The binder covers a surface of the target, a DUF4160 domain-containing protein from Lachnospiraceae, formed by the edge of a strand near the N-terminus and an adjoining helical stretch. This surface offers exposed backbone, a patch of nonpolar side chains and a cluster of glutamates. The starting design is an 87-residue minibinder that meets it with a short N-terminal strand and with its first and fourth helices.

Target sequence: MPVYIRYRGWYVYFWTNENDEPIHFHIAQGKPTPNATKIWILQNNSFRLENNNSKVPANVLRHILAVMQVSIEEYKEYWLTYHHEIHYHEPR

Starting design: QAELNSGRLSLRRLARFLRRDPGVSREALRILERAARAGVPVRTREEFDAALRSAGASPSIRRELARYRDERVARFRRAQAILASDD

Backbone model:
């Protein structure tokens, strides 16, 4: 699993699955797990929290999201290193 | 400790990304894809420009692609500065 951010023991990462997943990232403390906090990147470059299973504190989450927002195009490039394309989660 | 990993610049990755951008000229994409096939390192602005010249880029195409590179570097630096701050 590629890691995008390391911040105070927190990891921002994704799993390299075949290309059907909408673009997203996970946040975990200590070690990445498959069911860690999951956040979708929407088409308008906003974020939607799917779950906070890692119990990321609000201040840590806010800090990580600020970095992700400024570097969202670079994250998309990083995603495309391991995935064939980008498509977006559509809120229900 | 704080670390941001956007990966190293790769002409192949940049080409795949910019192909999705409607503002990028067709000629710039063609040149970028040609340069990517050469597989040379492009760690510095000088190496980036040399790869584009070897691929036959006109001065205007080199300026267009250099802007995308420079904007990427600027966003990376800004993101890294935010990440390093302790709020």
């Amino acid at each position: 699993m590629p890691v995008y951010i390391r911040y105070r023991g927190w990891y921002v990462y994704f799993w390299t699955n075949e290309n059907d997943e909408p673009i997203h990232f996970h946040i975990a403390q200590g070690k990445p797990t498959p069911n860690a906090t999951k956040i979708w990147i929407l088409q308008n470059n906003s974020f939607r929290l799917e779950n906070n299973n890692s119990k990321v504190p609000a201040n840590v989450l806010r800090h990580i999201l600020a970095v992700m927002q400024v570097s969202i195009e670079e994250y998309k490039e990083y995603w495309l290193t391991y995935h064939h394309e980008i498509h977006y989660h559509e809120p229900r | 400790q704080a670390e941001l990993n956007s990966g190293r610049l790769s002409l192949r990755r940049l080409a795949r990304f910019l192909r999705r951008d409607p503002g990028v000229s067709r000629e710039a994409l063609r040149i970028l894809e040609r340069a990517a096939r050469a597989g040379v390192p492009v760690r510095t602005r000088e190496e980036f420009d040399a790869a584009l010249r070897s691929a036959g880029a006109s001065p205007s195409i080199r300026r267009e692609l250099a802007r995308y590179r420079d904007e990427r570097v600027a966003r990376f630096r800004r993101a890294q500065a935010i990440l390093a701050s302790d709020d």

All structures and effects described here are computed rather than measured, with each effect coming from a comparison of predicted interfaces. Every trial edits the reference, meaning the best design so far, and is compared with it.

Trial 1 applies F17Q/E47D. Phe17, in the binder's first helix, lies against the target's Glu73, Lys76, Glu77 and Leu80, while Glu47, in the third helix, has no lasting contact. Carrying F17Q/E47D, the design is predicted to bind more strongly, and it becomes the reference. Gln17 rests on the target's Glu73 and Glu77 and hydrogen bonds to Glu74, while Asp47 stays off the interface. The binder's Arg13 trades a hydrogen bond to the target's Thr81 for a salt bridge with Glu77. An amide plausibly suits these carboxylates better than a phenyl ring does, although the two edits are not tested separately.

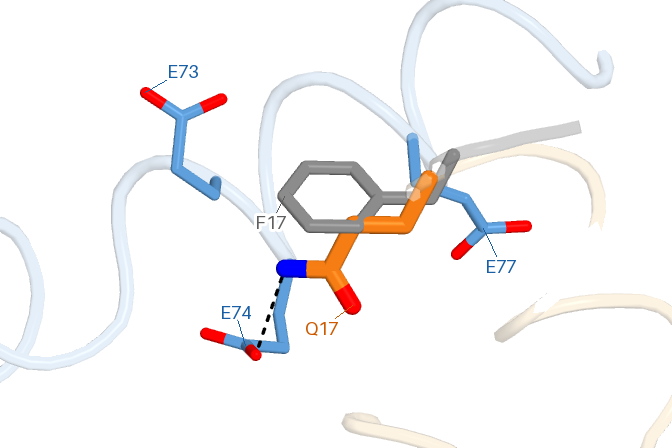
F17Q beside the target's Glu73, Glu74 and Glu77, with the old binder laid onto the new pose, the old side chain in gray, the new one in orange and target residues in blue. In every panel, a dashed line is a polar contact in that particular model; the description keeps to bonds found in a majority of the models.

Trial 2 makes the edit A79G in the binder's fourth helix, where the methyl group of Ala79 sits against the target's Val67. A79G can be thought of as a predicted downgrade to binding and is not kept. Gly79 only grazes the target's Val67 and Val70. Removing the methyl probably leaves a small gap in the nonpolar packing, and glycine also tends to destabilize helices.

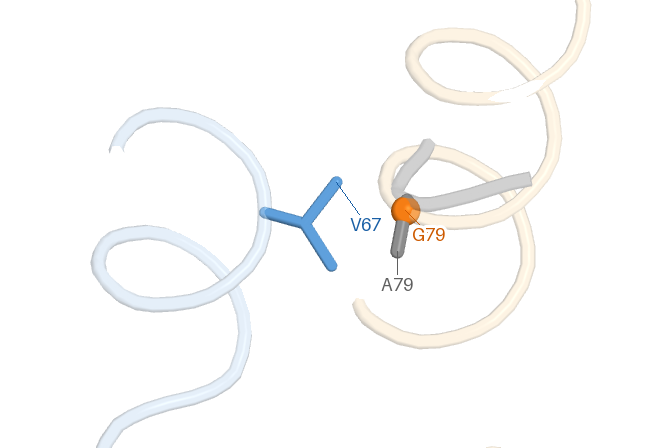
A79G with the target's Val67.

Trial 3 introduces R69W, also in the binder's fourth helix, at an arginine with no persistent target contact. As long as R69W is included, the binder is expected to underperform the reference, so Arg69 stays. Trp69 does not engage the target either. Contacts shift elsewhere, and the salt bridge from the binder's Arg13 to the target's Glu77 is lost. The effect appears indirect, and the contacts do not reveal its cause.

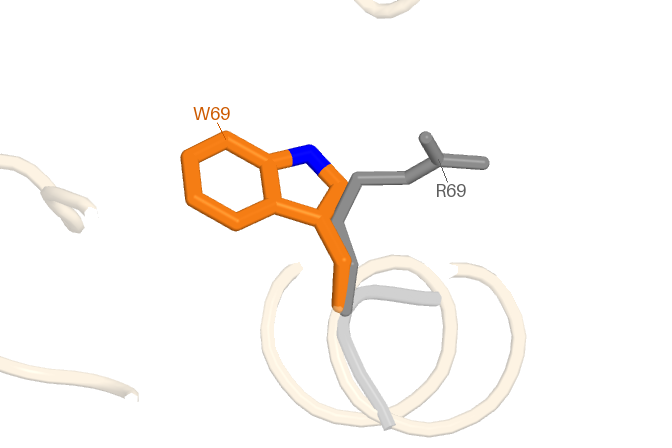
R69W, with the old binder laid onto the new pose and no target residue near enough to draw.

Trial 4 tests N5L in the loop after the binder's strand. Asn5 pairs its backbone with the target's Tyr4, packs against Tyr4 and Tyr78, and hydrogen bonds to Tyr78. Were the binder to take on N5L, the predicted result would be a loss of binding, and the edit is dropped. Leu5 holds no stable contact. The binder's Leu4 takes over the pairing with the target's Tyr4, and the binder's Glu3 loses its backbone bond to the target's Arg6. Leucine has no side-chain hydrogen bonds to offer, which probably lets the strand slip out of register.

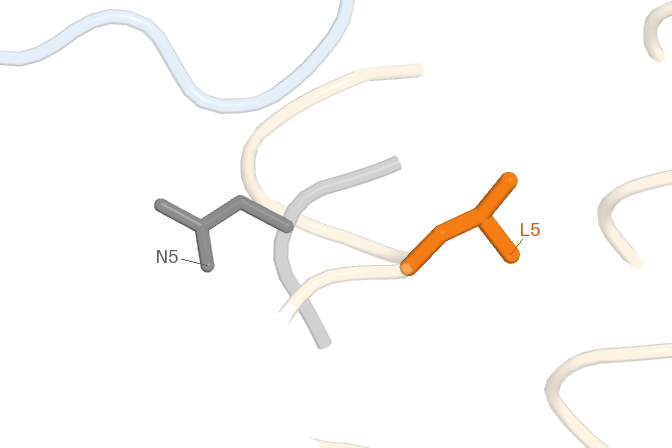
N5L, with the old binder laid onto the new pose and no target residue within drawing range.

Trial 5 combines R20Y/L83S. Arg20, in the binder's first helix, forms a salt bridge with the target's Glu73 and lies against the like-charged Lys76. Leu83, in the fourth helix, packs against the target's Ile5, Tyr7 and Val67. With R20Y/L83S, the design is predicted to be a much weaker binder and is set aside. It cannot be placed on the target with confidence, so its new contacts are unknown. Losing a charge pair and shrinking a nonpolar anchor to a small hydroxyl could each contribute.

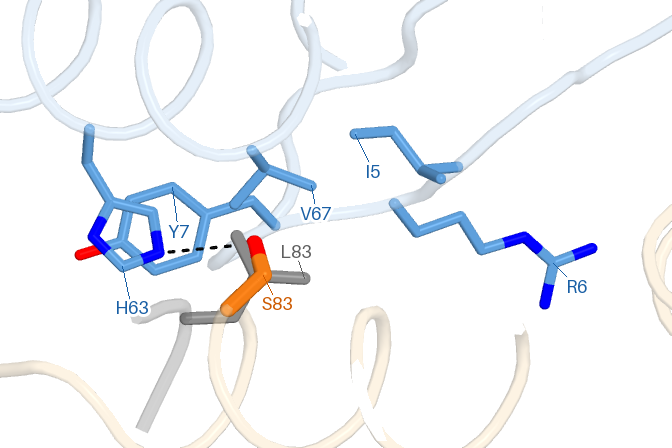
L83S with the target's Ile5, Arg6, Tyr7, His63 and Val67.

Trial 6 shortens the binder's Gln17 by one methylene with Q17N. The glutamine touches the target's Glu73 and Glu77 and hydrogen bonds to Glu74. Q17N amounts to a large downgrade in modelled binding, and Gln17 is retained. Asn17 only brushes Glu73 and Glu77, and the binder's Arg13 and Arg16 both lose their salt bridges to Glu77. An amide alone is apparently not enough: the side chain probably needs glutamine's reach, and asparagine is also less suited to a helix.

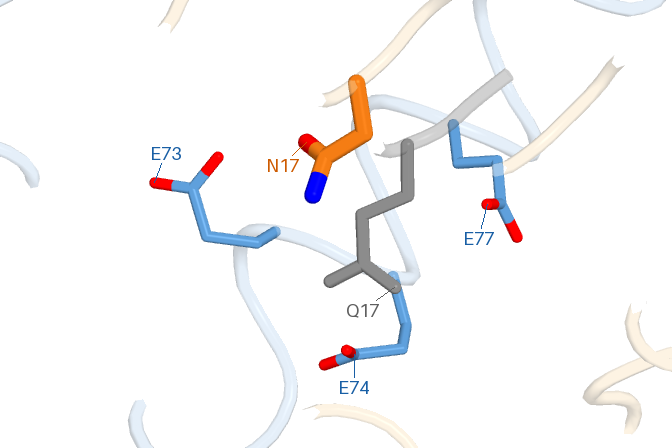
Q17N with the target's Glu73, Glu74 and Glu77.

Trial 7 makes the edit R77H in the binder's fourth helix, where Arg77 has no sustained contact with the target. With R77H included, the design is expected to outbind the reference, which it replaces. His77 likewise stays off the target, and the only contact gained is packing of the binder's Arg13 against the target's Tyr78. A small adjustment of the pose may be responsible, but no direct interaction explains the gain.

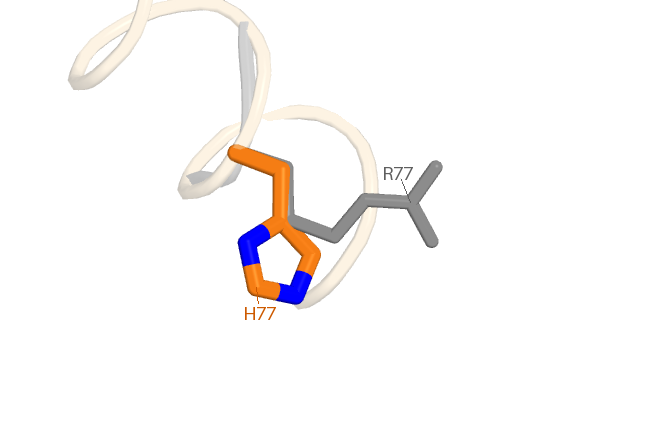
R77H, with no target residue close enough to be drawn.

Trial 8 applies E3F/S6L at the binder's N-terminus. Glu3 pairs its backbone with the target's Arg6 and packs against that residue, while Ser6 touches the target's Glu74. Were the binder to adopt E3F/S6L, the computed result would be a large loss of binding, so neither edit is kept. Phe3 now pairs with the target's Tyr4 and packs against Tyr4, Ile5 and Ser71, and Leu6 contacts the target's Tyr4, Glu74 and Tyr78. The binder's Leu4 loses its hold on the target's Tyr4 and Ile5. The added nonpolar packing seems to come at the cost of the original strand register, though neither edit can be singled out.

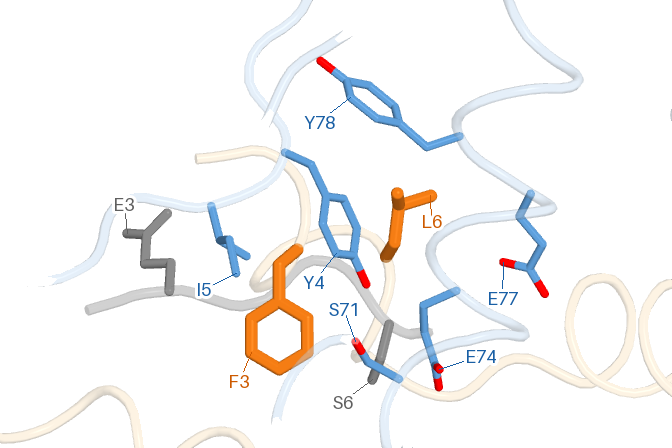
E3F/S6L with the target's Tyr4, Ile5, Ser71, Glu74, Glu77 and Tyr78, the old binder laid onto the new pose.

Trial 9 tests R13E/R72A. The binder's Arg13 lies against the target's Glu77 and Tyr78 and forms a salt bridge with Glu77, while the binder's Arg72 packs and pairs with the target's Glu74. Carrying these edits, the design is predicted to bind far more weakly than the reference and is discarded. No reliable bound arrangement emerges. Removing both positive charges and adding a negative one probably spoils the match with the glutamate cluster, but each edit's share is unknown.

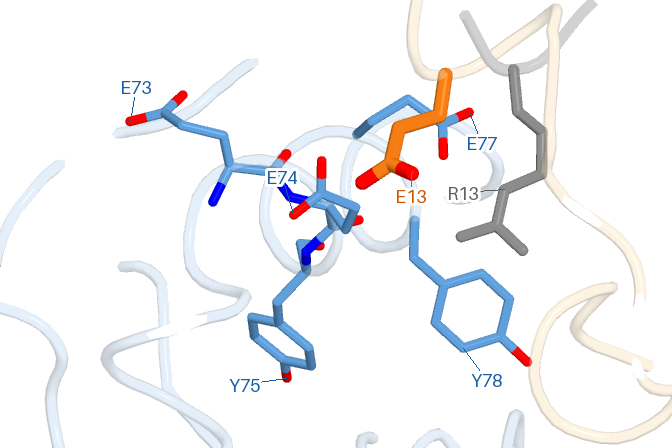
R13E near the target's Glu73, Glu74, Glu77 and Tyr78, the variant laid onto the earlier design's pose.

Trial 10 pairs two edits in the binder's first helix, R12S/R20Y. Arg12 has no lasting target contact, whereas Arg20 forms a salt bridge with the target's Glu73 beside Lys76. The pair is best read as a large predicted downgrade to binding and is not carried forward. Ser12 makes no stable contact, and Tyr20 rests on the target's Leu80 in place of the charge pair. The binder's Arg72 also loses its salt bridge to the target's Glu74. Weaker charge complementarity is a plausible cause, to which either edit could contribute.

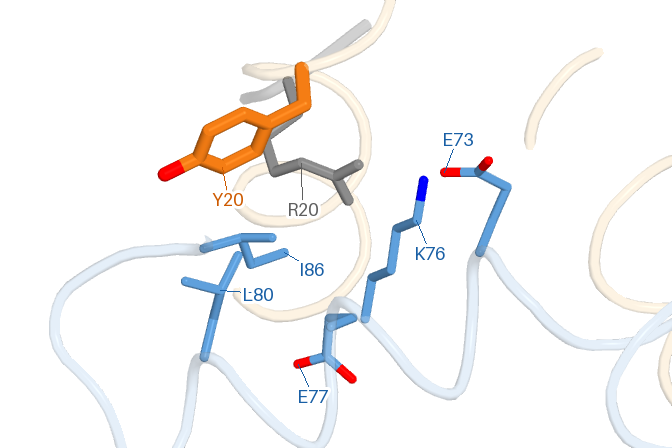
R20Y with the target's Glu73, Lys76, Glu77, Leu80 and Ile86.

Trial 11 introduces R13Q/R16I, one turn apart on the binder's first helix. Both arginines form salt bridges with the target's Glu77; Arg13 also lies against Tyr78, and Arg16 against Leu80 and Thr81. As long as R13Q/R16I is present, modelled binding falls far short of the reference, which is unchanged. Gln13 and Ile16 still touch Glu77, but the salt bridges and the wider packing are gone. Contact with this glutamate apparently does not substitute for pairing with its charge.

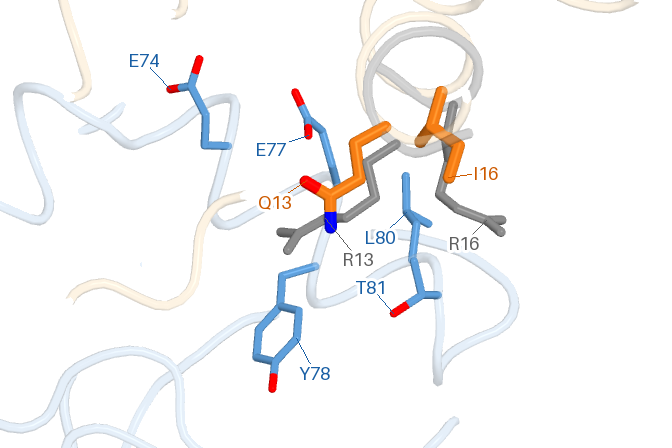
R13Q/R16I with the target's Glu74, Glu77, Tyr78, Leu80 and Thr81.

Trial 12 changes the binder's Arg13 alone with R13Y, replacing the side chain that pairs with the target's Glu77 and packs against Tyr78. Were the binder to take on R13Y, a large loss of binding would be expected, and Arg13 stays. Tyr13 hydrogen bonds to the target's Glu73 and lies against Lys76, Glu77 and Leu80, while the binder's Arg16 loses its own salt bridge to Glu77. The helix seems to shift to accommodate the ring, and the new contacts probably cannot repay the lost charge pairs.

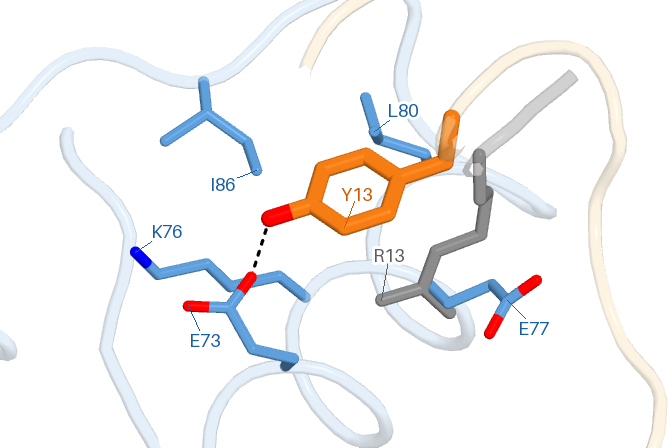
R13Y with the target's Glu73, Lys76, Glu77, Leu80 and Ile86, the old binder laid onto the new pose.

Trial 13 makes the edit R12I in the binder's first helix, at an arginine without a persistent target contact. Carrying R12I, the design is predicted to be a much weaker binder and is not kept. Ile12 does not engage the target either, yet the binder's Glu3 and Asn5 lose hydrogen bonds to the backbone of the target's Arg6 and Val3, respectively. Arg12 may support the binder's local structure or add useful charge near an acidic surface, but the contacts leave this open. The result also cautions against attributing trial 10 to R20Y alone.

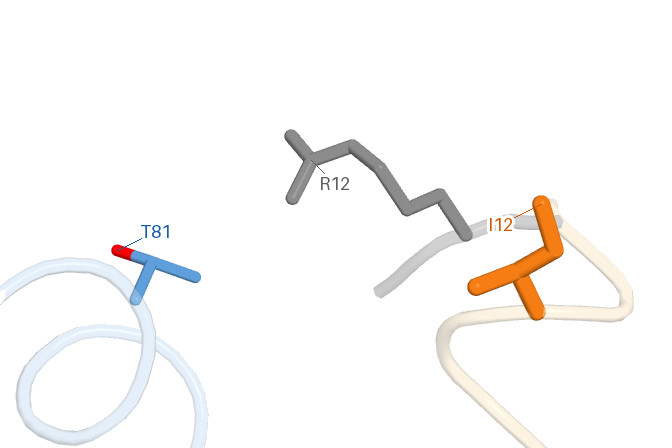
R12I with the target's Thr81.

Trial 14 tests Q80M in the binder's fourth helix, where Gln80 makes no sustained contact with the target. Q80M can be regarded as a predicted upgrade to binding and joins the reference. Met80 also stays off the target, and the hydrogen bond from the binder's Gln17 to the target's Glu74 disappears, suggesting that this bond is dispensable. Methionine is well suited to helices, but the contacts do not account for the gain.

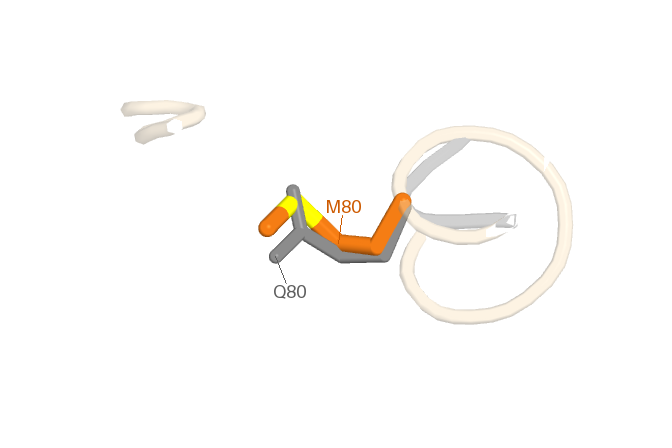
Q80M, with no target residue near enough to draw.

Trial 15 combines N5E/L83F. The binder's Asn5 hydrogen bonds to Tyr78 and to the backbone of Val3 and Tyr4 on the target, and packs against both tyrosines. The binder's Leu83 rests on the target's Tyr7 and Val67. As long as N5E/L83F is included, the binder is expected to underperform the reference by a wide margin, so both edits are dropped. The bound position is too uncertain to assign contacts. Glutamate lacks asparagine's side-chain hydrogen-bond donor, and phenylalanine may crowd the space that leucine fills; either could be responsible.

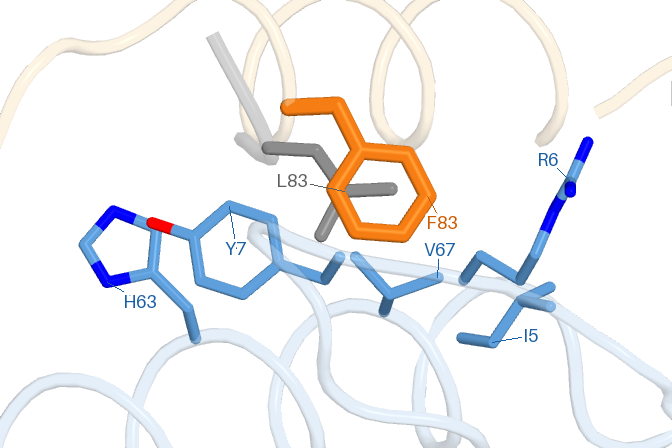
L83F with the target's Ile5, Arg6, Tyr7, His63 and Val67.

Trial 16 applies R13D/R20K. The binder's Arg13 pairs with the target's Glu77 and packs against Tyr78, and its Arg20 pairs with the target's Glu73 close to Lys76. Were the binder to adopt both edits, the predicted result would be a large loss of binding, and the reference stands. Asp13 places a negative charge against Glu77, while Lys20 holds no stable contact despite remaining positive. Repulsion at position 13 is a likely contributor, and the effect of lysine alone cannot be judged.

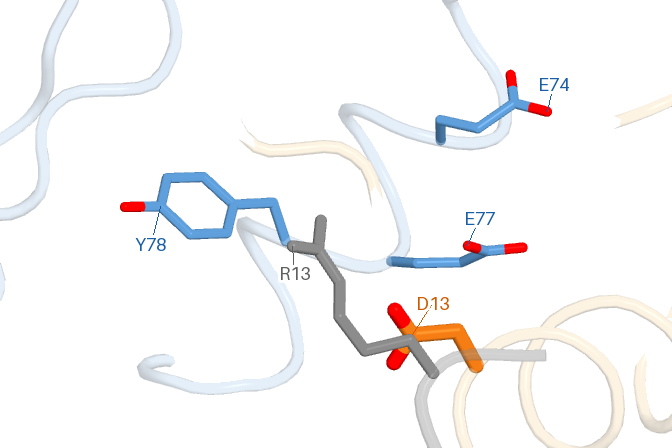
R13D with the target's Glu74, Glu77 and Tyr78.

Trial 17 introduces N5L/R13V. The binder's Asn5 hydrogen bonds to the target's Val3, Tyr4 and Tyr78, while its Arg13 contacts Tyr78 and forms the salt bridge with Glu77. With N5L/R13V, the design is predicted to bind much more weakly and is set aside. Leu5 only skims Val3 and Tyr4, and Val13 touches Glu77 without any charge pairing. Both positions lose polar interactions, and trials 4 and 12 suggest that each loss could matter.

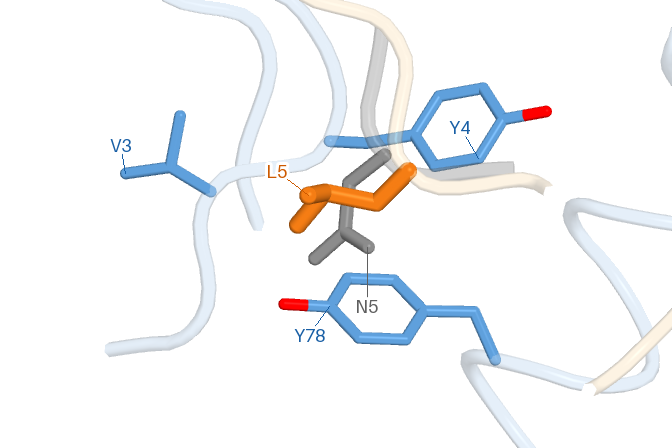
N5L with the target's Val3, Tyr4 and Tyr78.

Trial 18 trims one carbon from the binder's fourth helix with I82V. Ile82 packs against the target's His63, Ala66 and Val67. I82V counts as a large downgrade in computed binding, and Ile82 is retained. Val82 reaches only Val67, and farther away the binder's Arg16 loses its salt bridge to the target's Glu77. Isoleucine's extra length probably lets it span this patch and steady the pose.

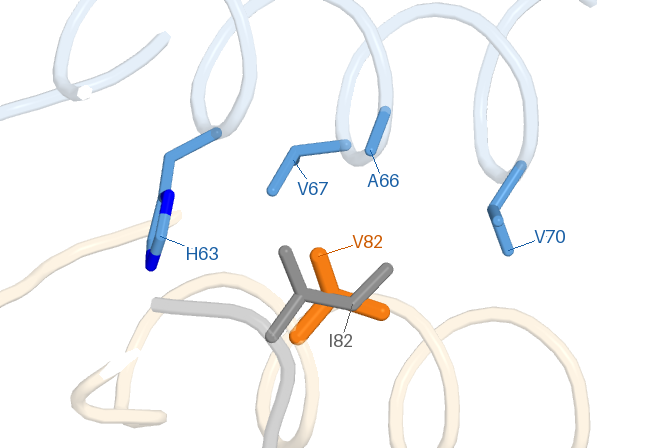
I82V with the target's His63, Ala66, Val67 and Val70.

Trial 19 revisits R13Y, now in a reference containing Met80, where the binder's Arg13 still pairs with the target's Glu77 and lies against Tyr78. With R13Y included, the binder is expected to trail the reference badly, and the edit is not kept. This time the complex has no dependable pose. The outcome agrees with trial 12 and supports the inference that this position needs a long, positively charged side chain.

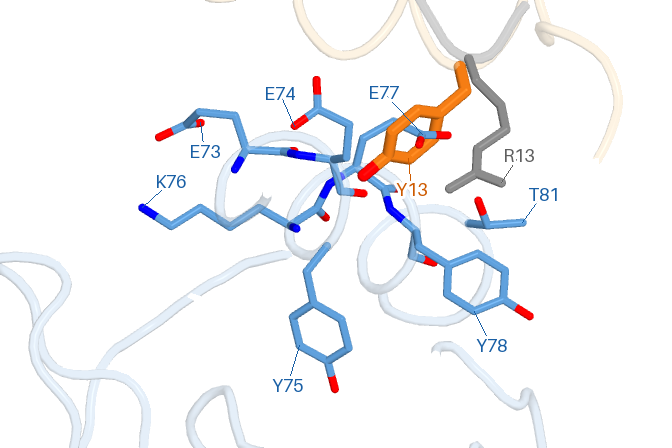
R13Y near the target's Glu73, Glu74, Glu77, Tyr78 and Thr81, the variant laid onto the earlier design's pose.

The best design overall is the one from trial 14, carrying F17Q/E47D/R77H/Q80M. It is predicted to bind far better than the starting design, and its interface is modelled with confidence. Of the edited residues, only Gln17 touches the target.

Final design: QAELNSGRLSLRRLARQLRRDPGVSREALRILERAARAGVPVRTREDFDAALRSAGASPSIRRELARYRDERVARFHRAMAILASDD

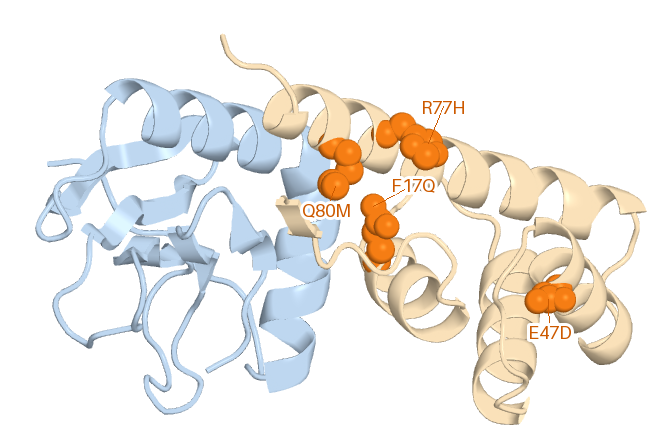
The whole final complex, with the target in pale blue, the binder in pale orange and the side chains that differ from the start as orange spheres.

Against the target's glutamate cluster, the predictions favor long, positively charged side chains: the binder's Arg13 and Arg16 at Glu77, Arg20 at Glu73, and Arg72 and Arg75 at Glu74. The evidence is strongest for Arg13, since Arg16, Arg20 and Arg72 are changed only in combination and Arg75 is untested. At binder position 17, glutamine is favored over the shorter asparagine.

Along the target's strand, the predictions favor keeping the binder's Glu3 paired with the backbone of Arg6, and the binder's Asn5 hydrogen bonded to Val3, Tyr4 and Tyr78. The patch around the target's Val67 calls for closely fitted aliphatic side chains, namely the binder's Ala79 and Ile82 and, on less direct evidence, Leu83.

The predictions disfavor acidic or uncharged residues at binder position 13, nonpolar replacements that shift the strand register, and trimming the side chains that meet the target's Val67. Binder positions without direct contact also need care: His77 and Met80 improve predicted binding, whereas replacing Arg12 with isoleucine or Arg69 with tryptophan weakens it.